# Nanobody variants against a bacterial ParE-like toxin

The surface covered by this nanobody was a mix of helix, strand and loop, with hydrophobic side chains lying among charged and polar ones. It belonged to a bacterial protein containing a ParE-like toxin domain.

Target sequence: MKHLTLPRFWQCYHQLPKEIQALADKNYELLKVDPYHPSLHFKKVGRRKQLQSVRVGDSYRALGVEKSEGIVWFWIGTHGDYDAILAQK

Starting nanobody sequence: EVQLVESGGGVVQPGGSLRLSCAASGFTLSDNLMYWYRQAAGIERELIARIYPDGSTKYVDSVKGRFTISRDNSENTMYLQMNSLRAEDTGLYYCAKFNLEDEEDFDWIWGQGTLVTVSS

Predicted structure:
């Protein structure tokens, strides 16, 4: 399974604390070789949007969308922002 | 049809104040996580503040105590009150939200920005 990132993902990424950026880098490498590693909590969220989620530490989350070419990661941020964004109508 | 329109930018002396507005259409502002970003010439956009649907707010350290987000739900408008302005606050100010409502295009919605210049 391919994992791709959009420029907008990196815009979010650069706003994160440096230690969270480093953890995101580690989790991205882990996602590519062992996507079912328990620390990732790699899972589908939302039914109609084909959204995928991974954890980045306890307090951060990343979002991607499943496409025919793989998962395209488009957002990363705090758990609170993640909850608010997923709950928007 | 989702649109954000910023206004209220201008030229102000150091130590001065400005109030920016962000008029929203096509969605209910108070149901959404809303952001203020700014961009100085030659650098990336910087997140400065956000307001959650429950009304709680968060600010980056460089603006804490000087900037305040508020909103008027009857006008579907968010505000940024900027006090004690400094030269480094100069830049183009954007309001934004992240859109998950369109099935194929999960992306930021930005206004066109409003320019704030702090100079003596």
């Amino acid at each position: 399974m391919k994992h791709l990132t959009l420029p907008r993902f990196w815009q979010c990424y650069h706003q994160l604390p440096k230690e969270i950026q480093a953890l995101a880098d580690k989790n991205y490498e882990l996602l590519k070789v062992d996507p079912y590693h328990p620390s990732l909590h790699f899972k589908k969220v939302g039914r109609r949007k084909q959204l995928q989620s991974v954890r980045v530490g306890d307090s951060y989350r990343a979002l991607g969308v499943e496409k025919s070419e793989g998962i395209v990661w488009f957002w990363i941020g705090t758990h609170g922002d993640y909850d608010a964004i997923l709950a928007q109508k | 049809e989702v649109q954000l329109v910023e206004s209220g930018g201008g030229v102000v002396q150091p130590g001065g104040s400005l109030r920016l507005s962000c008029a929203a259409s096509g969605f209910t502002l108070s149901d959404n996580l809303m952001y203020w970003y700014r961009q100085a010439a030659g650098i990336e956009r910087e997140l400065i503040a956000r307001i959650y649907p429950d009304g709680s707010t968060k600010y980056v350290d460089s603006v804490k105590g000087r900037f305040t987000i508020s909103r008027d739900n009857s006008e579907n408008t968010m505000y940024l009150q900027m006090n004690s302005l400094r030269a480094e606050d100069t830049g183009l100010y954007y309001c934004a939200k992240f859109n998950l409502e369109d099935e194929e295009d999960f992306d930021w919605i930005w206004g066109q920005g409003t320019l704030v210049t702090v100079s003596s």

Every structure and binding outcome here was predicted from a model of the interface, not measured. A script chose the mutations and applied them to the best design so far, called the template. Residues are numbered sequentially along each chain, not by an antibody scheme, and CDR1, CDR2 and CDR3 are the binder's variable loops.

1. Serine in place of Asp31 in CDR1, with isoleucine in place of Phe98 and aspartate in place of Glu101 in CDR3, brought a predicted gain in complex formation. Like the phenylalanine, Ile98 lay against target Phe74, Trp75 and Ile85 and made a backbone hydrogen bond to Gln88, so this hydrophobic patch did not seem to need an aromatic partner. Position 101 traded contact with target Lys89 for a salt bridge to Arg48, while position 31 stayed at the fringe. Elsewhere, binder Asn32 and Glu44 gained hydrogen bonds to target Gln88 and His14, respectively, and binder Phe106 lost its backbone bond to target Arg8. No mutation could be credited alone, and all three were carried forward.

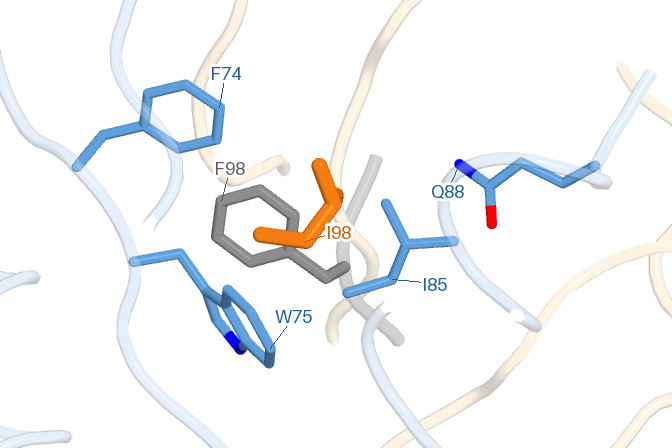
Isoleucine (orange) in place of Phe98 (gray), with target Phe74, Trp75, Ile85 and Gln88 in blue. Each close-up shows one of several predicted models, with close polar atoms joined by dashes; the text counts only contacts that most of the models share.

2. Owing to threonine in place of Leu100 in CDR3, the complex was predicted to strengthen. Leucine had rested against target Arg48, Leu51 and Ile85, with a backbone hydrogen bond to Arg48, whereas threonine only grazed Ile85 and Gln88. A smaller, more polar residue may have suited the loop, but the contacts did not explain the gain. This variant became the template.

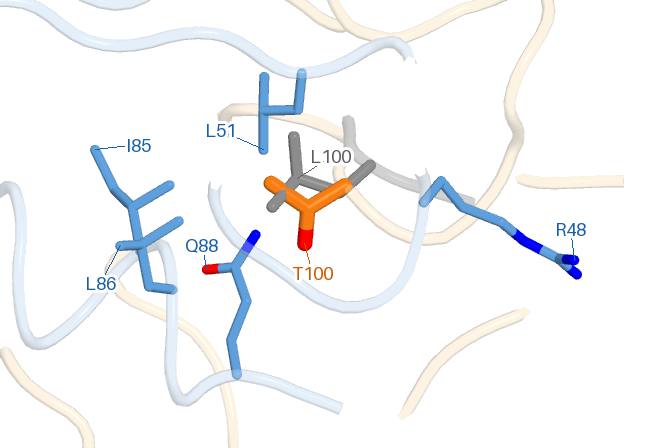
Threonine in place of Leu100, near target Arg48, Leu51, Ile85 and Gln88.

3. Carrying asparagine in place of Tyr35 in CDR1, the nanobody was predicted to bind far worse than the template. Tyrosine had hydrogen-bonded to target Asp81, but asparagine made no lasting contact, and binder Glu44 also lost touch with target Gln11. Asparagine can donate hydrogen bonds too, but it was probably too short to reach the carboxylate. Tyr35 stayed.

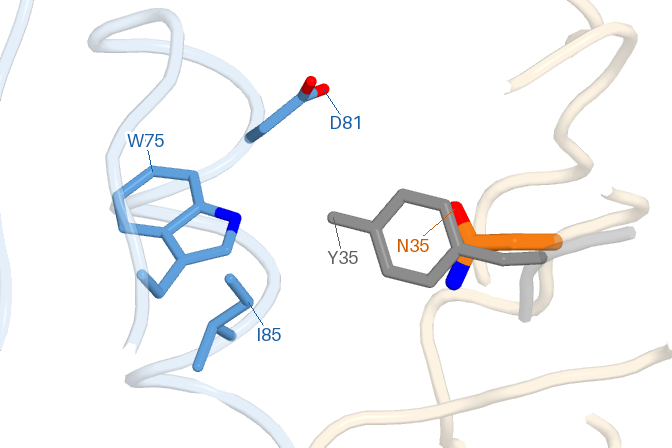
Asparagine in place of Tyr35, with target Trp75, Asp81 and Ile85.

4. Proline in place of Ile98, proline in place of Phe106 and methionine in place of Trp108 produced a large predicted loss in complex formation. All three CDR3 residues had touched target Phe74, with Phe106 also covering target Leu51 and Val65, and Trp108 meeting target Arg8, Cys12 and Trp75. The variant could not be placed reliably on the target and was dropped. This result alone could not show which mutation was responsible.

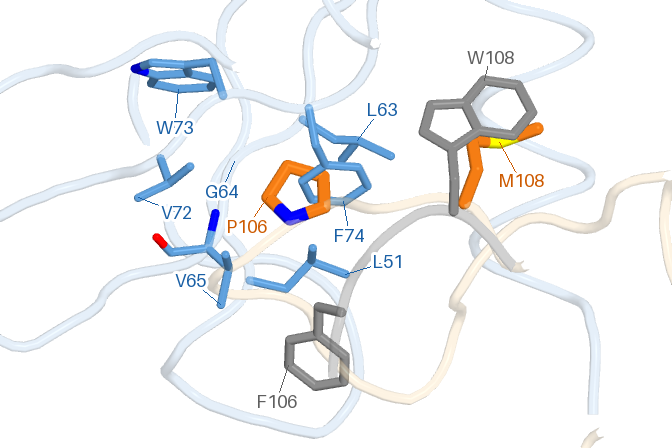
Proline in place of Phe106 and methionine in place of Trp108, overlaid on the earlier pose near target Leu51, Val65 and Phe74.

5. With proline in place of Ile98 as the only mutation, the complex was expected to weaken sharply. Isoleucine had supplied hydrophobic contact with target Phe74, Trp75 and Ile85 and a backbone hydrogen bond to Gln88. With proline, no dependable bound arrangement emerged. Proline restricts the backbone and lacks an amide hydrogen, either of which could have upset this stretch of CDR3. The mutation was discarded, and may by itself have accounted for the previous loss.

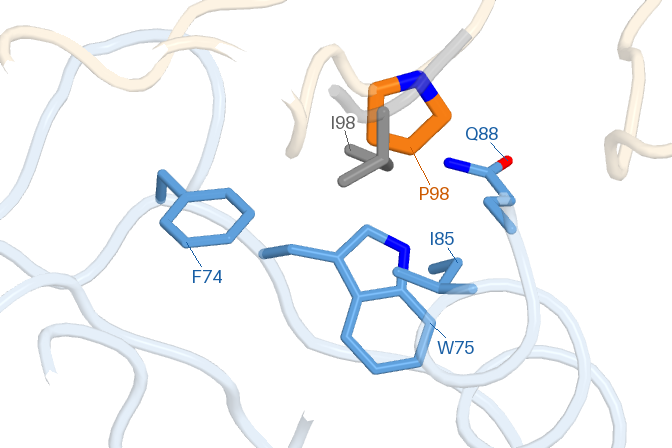
Proline in place of Ile98, beside target Phe74, Trp75, Ile85 and Gln88.

6. Carrying tyrosine in place of Glu103 in CDR3, the nanobody was predicted to bind much like the template. Glutamate had leaned on target Arg48 and Gln50, while tyrosine found no consistent partner, and binder Glu104 lost a backbone hydrogen bond to target Lys67. These contacts apparently contributed little, and the template was unchanged.

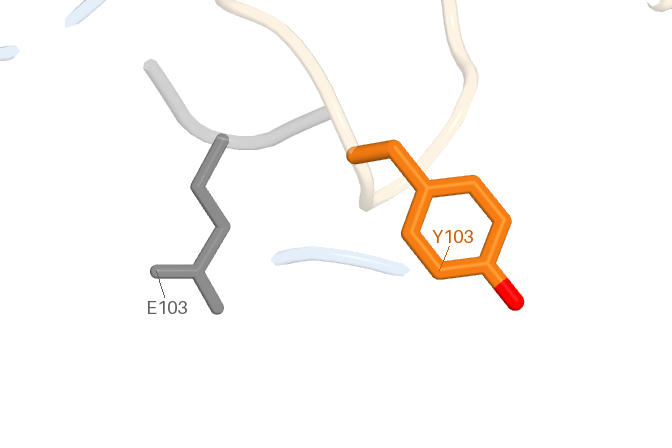
Tyrosine in place of Glu103, with the earlier binder overlaid on the new pose and no target residue close enough to draw.

7. Glutamine in place of Asp101 in CDR3 made no clear difference to predicted complex formation. In the current template, the aspartate formed a salt bridge with target Arg47. Glutamine instead made a backbone hydrogen bond to target Arg48, and binder Phe106 lost contact with target Gln50. The negative charge seemed dispensable, but with nothing gained, Asp101 remained.

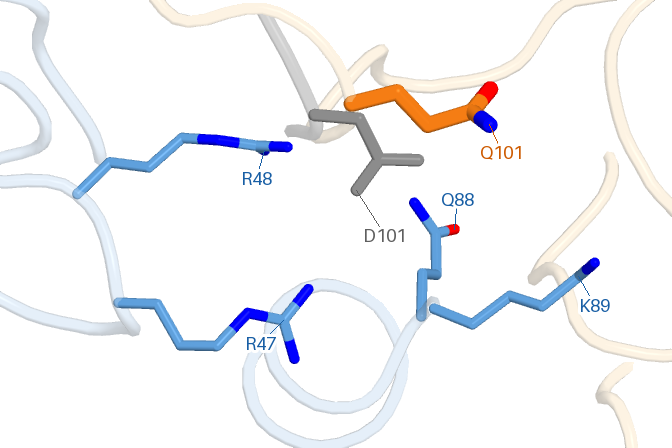
Glutamine in place of Asp101, among target Arg47, Arg48, Gln88 and Lys89.

8. With aspartate in place of Glu103, the modelled complex stayed about as strong as before. The shorter side chain let go of target Arg48 and Gln50, though binder Asp102 picked up contact with Arg48. The backbone bond from binder Glu104 to target Lys67 again disappeared. Together with the tyrosine variant, this suggested a tolerant position, and Glu103 was kept.

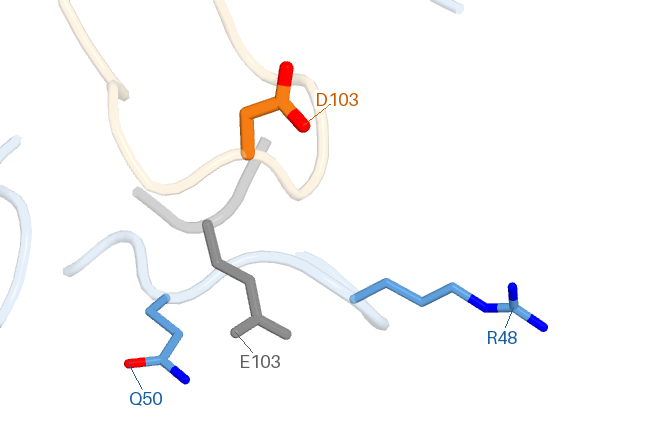
Aspartate in place of Glu103, with target Arg48 and Gln50.

9. Carrying aspartate in place of Asn32 in CDR1, the nanobody was expected to bind worse than the template. Both residues touched target Gln88, but only asparagine hydrogen-bonded to it. Aspartate has nearly the same shape, so the likely cause was the missing amide donor or the added negative charge. The mutation was not retained.

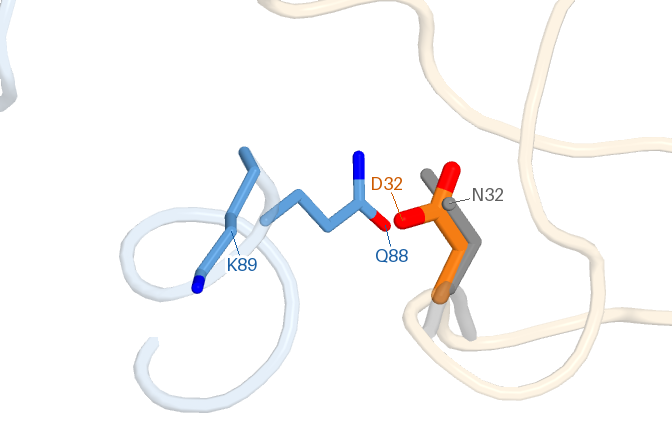
Aspartate in place of Asn32, next to target Gln88 and Lys89.

10. Alanine in place of Tyr52 in CDR2, with tryptophan in place of Phe106 and tyrosine in place of Trp108 in CDR3, brought a large computed loss in complex formation. Tyr52 had hydrogen-bonded to target Asp81, which alanine scarcely reached. Trp106 held on to target Leu51, Val65 and Phe74 but not Arg48 or Gln50. Tyr108 met only target Arg8, giving up Cys12, Phe74 and Trp75. Binder Tyr35 also switched its hydrogen bond from target Asp81 to Trp75. Both polar and hydrophobic contacts had eroded, so no single mutation could be blamed, and all were dropped.

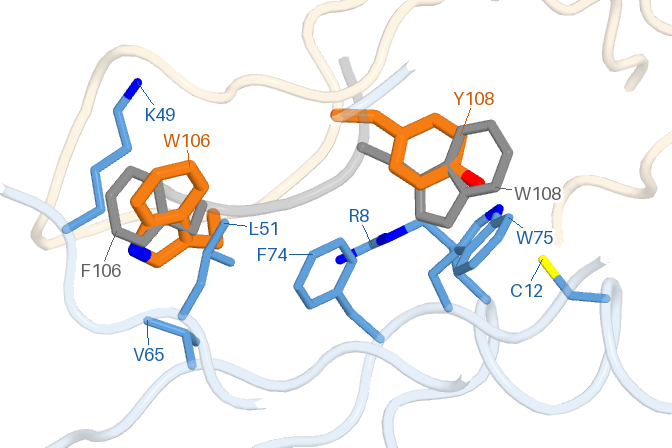
Tryptophan in place of Phe106 and tyrosine in place of Trp108, with target Arg8, Cys12, Leu51, Val65, Phe74 and Trp75.

11. Owing to leucine in place of Arg50 in CDR2, the complex was predicted to weaken greatly. Arginine had formed a salt bridge with target Asp81, and the leucine variant had no trustworthy bound position. Leucine is shorter and uncharged, so it probably left that carboxylate without a compensating charge in the interface. Arg50 stayed.

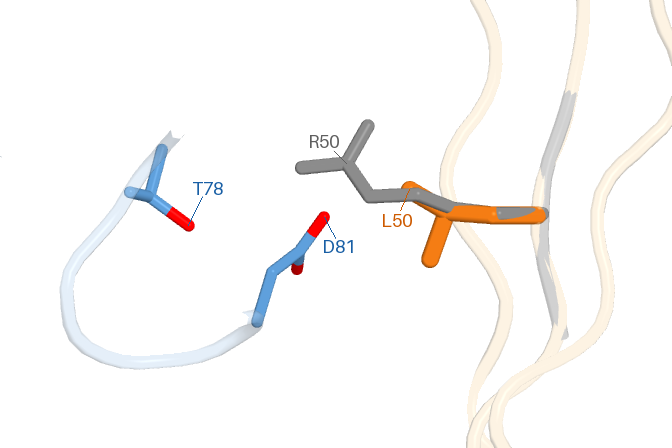
Leucine in place of Arg50, overlaid on the earlier pose beside target Thr78 and Asp81.

12. Carrying proline in place of Phe106 on its own, the nanobody was predicted to bind better than the template. The smaller ring kept contact with target Gln50, Leu51, Val65 and Phe74, though not Arg48. Nearby, binder Asp102 and Asp105 gained salt bridges to target Arg48 and Lys67, respectively, while binder Glu103 and Glu104 lost contacts with those residues. Proline may have shaped CDR3 so that its aspartates faced these positive charges. This variant became the template, showing that a useful mutation had been hidden in the fourth variant.

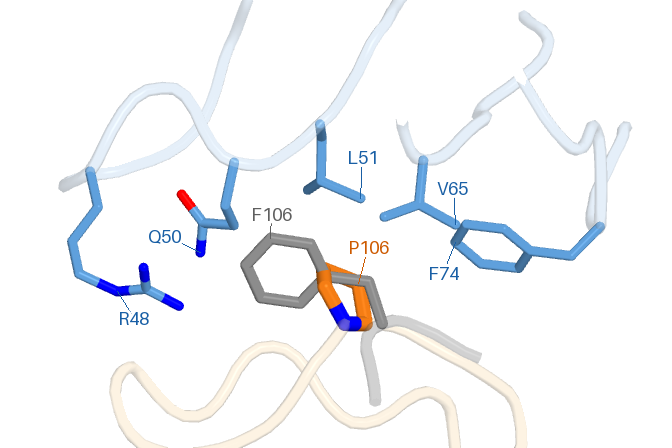
Proline in place of Phe106, with target Arg48, Gln50, Leu51, Val65 and Phe74.

13. For isoleucine in place of Leu33 in CDR1, the predicted consequence was a loss in complex formation. Isoleucine preserved contact with target Asp81 and Ile85 and the backbone bond to Gln88, but no longer reached Ala84. Binder Tyr35 also lost its hydrogen bond to target Asp81. Moving the side chain's branch closer to the backbone seemed enough to disturb a close fit, so Leu33 was kept.

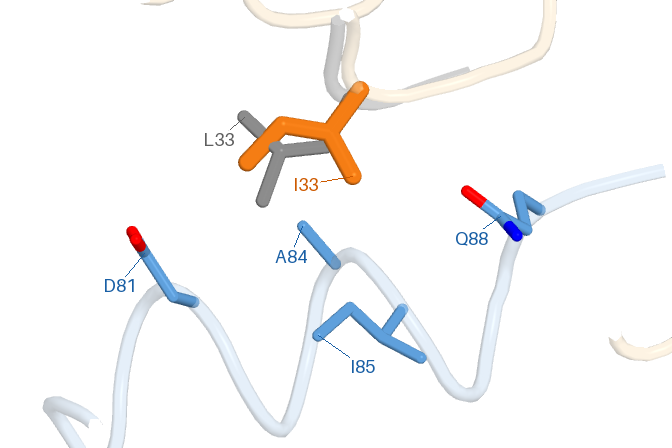
Isoleucine in place of Leu33, beside target Asp81, Ala84, Ile85 and Gln88.

14. With glutamine in place of Glu104 in CDR3, the complex was expected to hold much as before. Glutamate had only brushed target Arg48, and glutamine made no persistent contact. A charge so loosely engaged probably added little, and the template did not change.

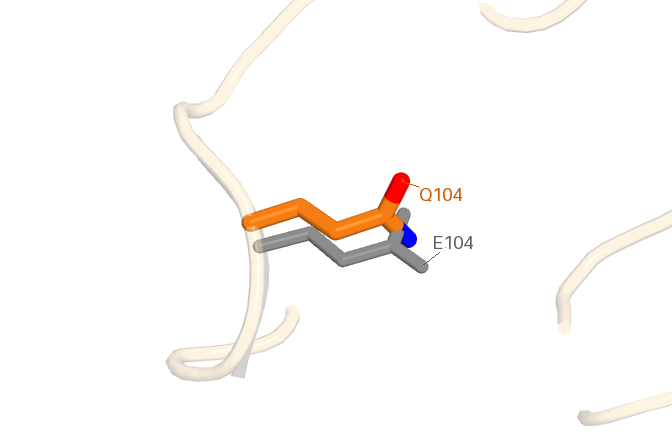
Glutamine in place of Glu104, with no target residue near enough to show.

15. Carrying phenylalanine in place of Trp108 in CDR3, the nanobody was predicted to bind worse than the template. Phenylalanine still met target Arg8, Cys12 and Trp75, but lost both the contact with Phe74 and the hydrogen bond to its backbone. Binder Asn32 and Leu33 also lost their hydrogen bonds to target Gln88. Tryptophan's larger ring system and its NH donor probably both mattered, and it was retained.

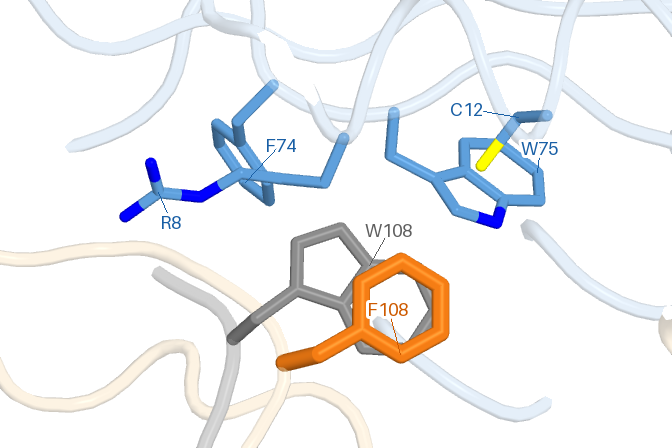
Phenylalanine in place of Trp108, among target Arg8, Cys12, Phe74 and Trp75.

16. Tryptophan in place of Leu33 in CDR1, with glutamate in place of Thr100 and threonine in place of Asp105 in CDR3, gave a large predicted loss in complex formation. In the template, Leu33 fitted against the target helix bearing Asp81, Ala84 and Ile85. Thr100 by now made a backbone hydrogen bond to target Gln50 and also bonded to Gln88, and Asp105 paired with target Lys67. The variant yielded no convincing complex and was set aside. Crowding at position 33 was plausible, but could not be separated from the other changes.

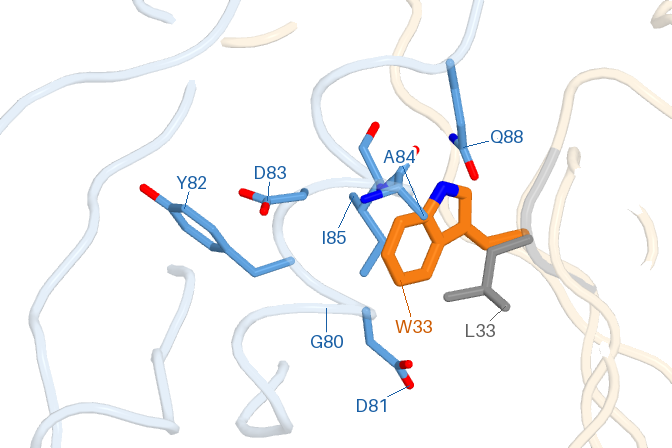
Tryptophan in place of Leu33, overlaid on the earlier pose near target Asp81, Ala84, Ile85 and Gln88.

17. Owing to asparagine in place of Leu33, the complex was computed to weaken severely. Whereas leucine had nestled against target Asp81, Ala84 and Ile85, the position of the asparagine variant on the target was too uncertain to read. Asparagine branches at the same point as leucine but is polar, and probably made a poor partner for the nonpolar part of that helix. The template stood.

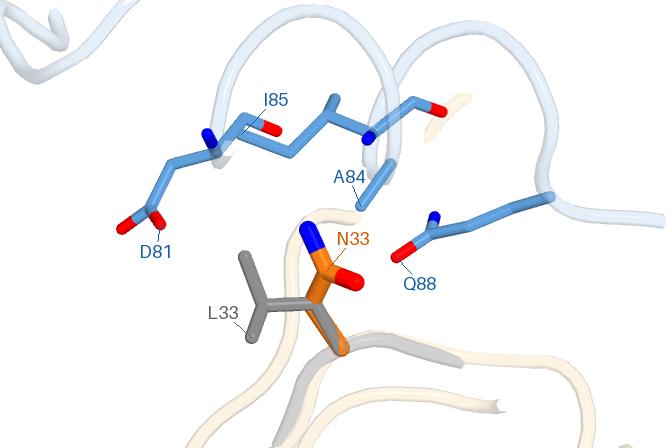
Asparagine in place of Leu33, overlaid on the earlier pose with target Asp81, Ala84, Ile85 and Gln88.

The best design overall was variant 12, which was predicted to bind far better than the starting nanobody. It carried serine in place of Asp31, isoleucine in place of Phe98, threonine in place of Leu100, aspartate in place of Glu101 and proline in place of Phe106, and its interface was modelled with confidence.

Final nanobody sequence: EVQLVESGGGVVQPGGSLRLSCAASGFTLSSNLMYWYRQAAGIERELIARIYPDGSTKYVDSVKGRFTISRDNSENTMYLQMNSLRAEDTGLYYCAKINTDDEEDPDWIWGQGTLVTVSS

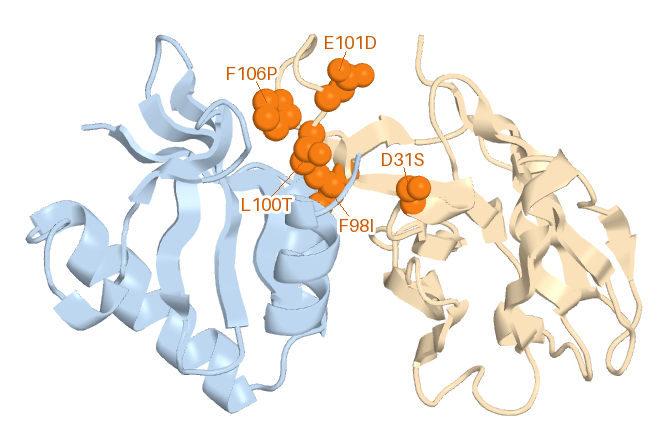
The whole final complex, with the target in pale blue, the binder in pale orange and the side chains that differ from the start as orange spheres.

Along the target helix bearing Asp81, the predictions favored a binder that met the carboxylate with a positive charge and long hydrogen-bond donors, supplied by Arg50, Tyr35 and Tyr52, although Tyr52 was never changed alone. Beside them, they favored leucine at binder position 33 and an amide at position 32 to bond with target Gln88.

Around target Phe74, they favored hydrophobic side chains from CDR3: isoleucine at 98, compact proline at 106 and tryptophan at 108, with its hydrogen bond to the target backbone. Threonine was preferred to leucine at 100. Binder Asp102, Asp105 and Asp107 paired with target Arg48, Lys67 and Arg8, and framework residues Glu44, Arg45 and Leu47 met the target helix carrying Gln11, His14 and Gln15, though none of these was tested individually. Binder positions 101, 103 and 104 tolerated the single mutations tried.

The changes to avoid, by these predictions, were proline at binder position 98, a short side chain at 35, an uncharged hydrophobic one at 50 and a polar one at 33. Even the conservative choices of aspartate at 32, isoleucine at 33 and phenylalanine at 108 lowered predicted binding, so the favored binder matched both shape and hydrogen bonding closely at those sites.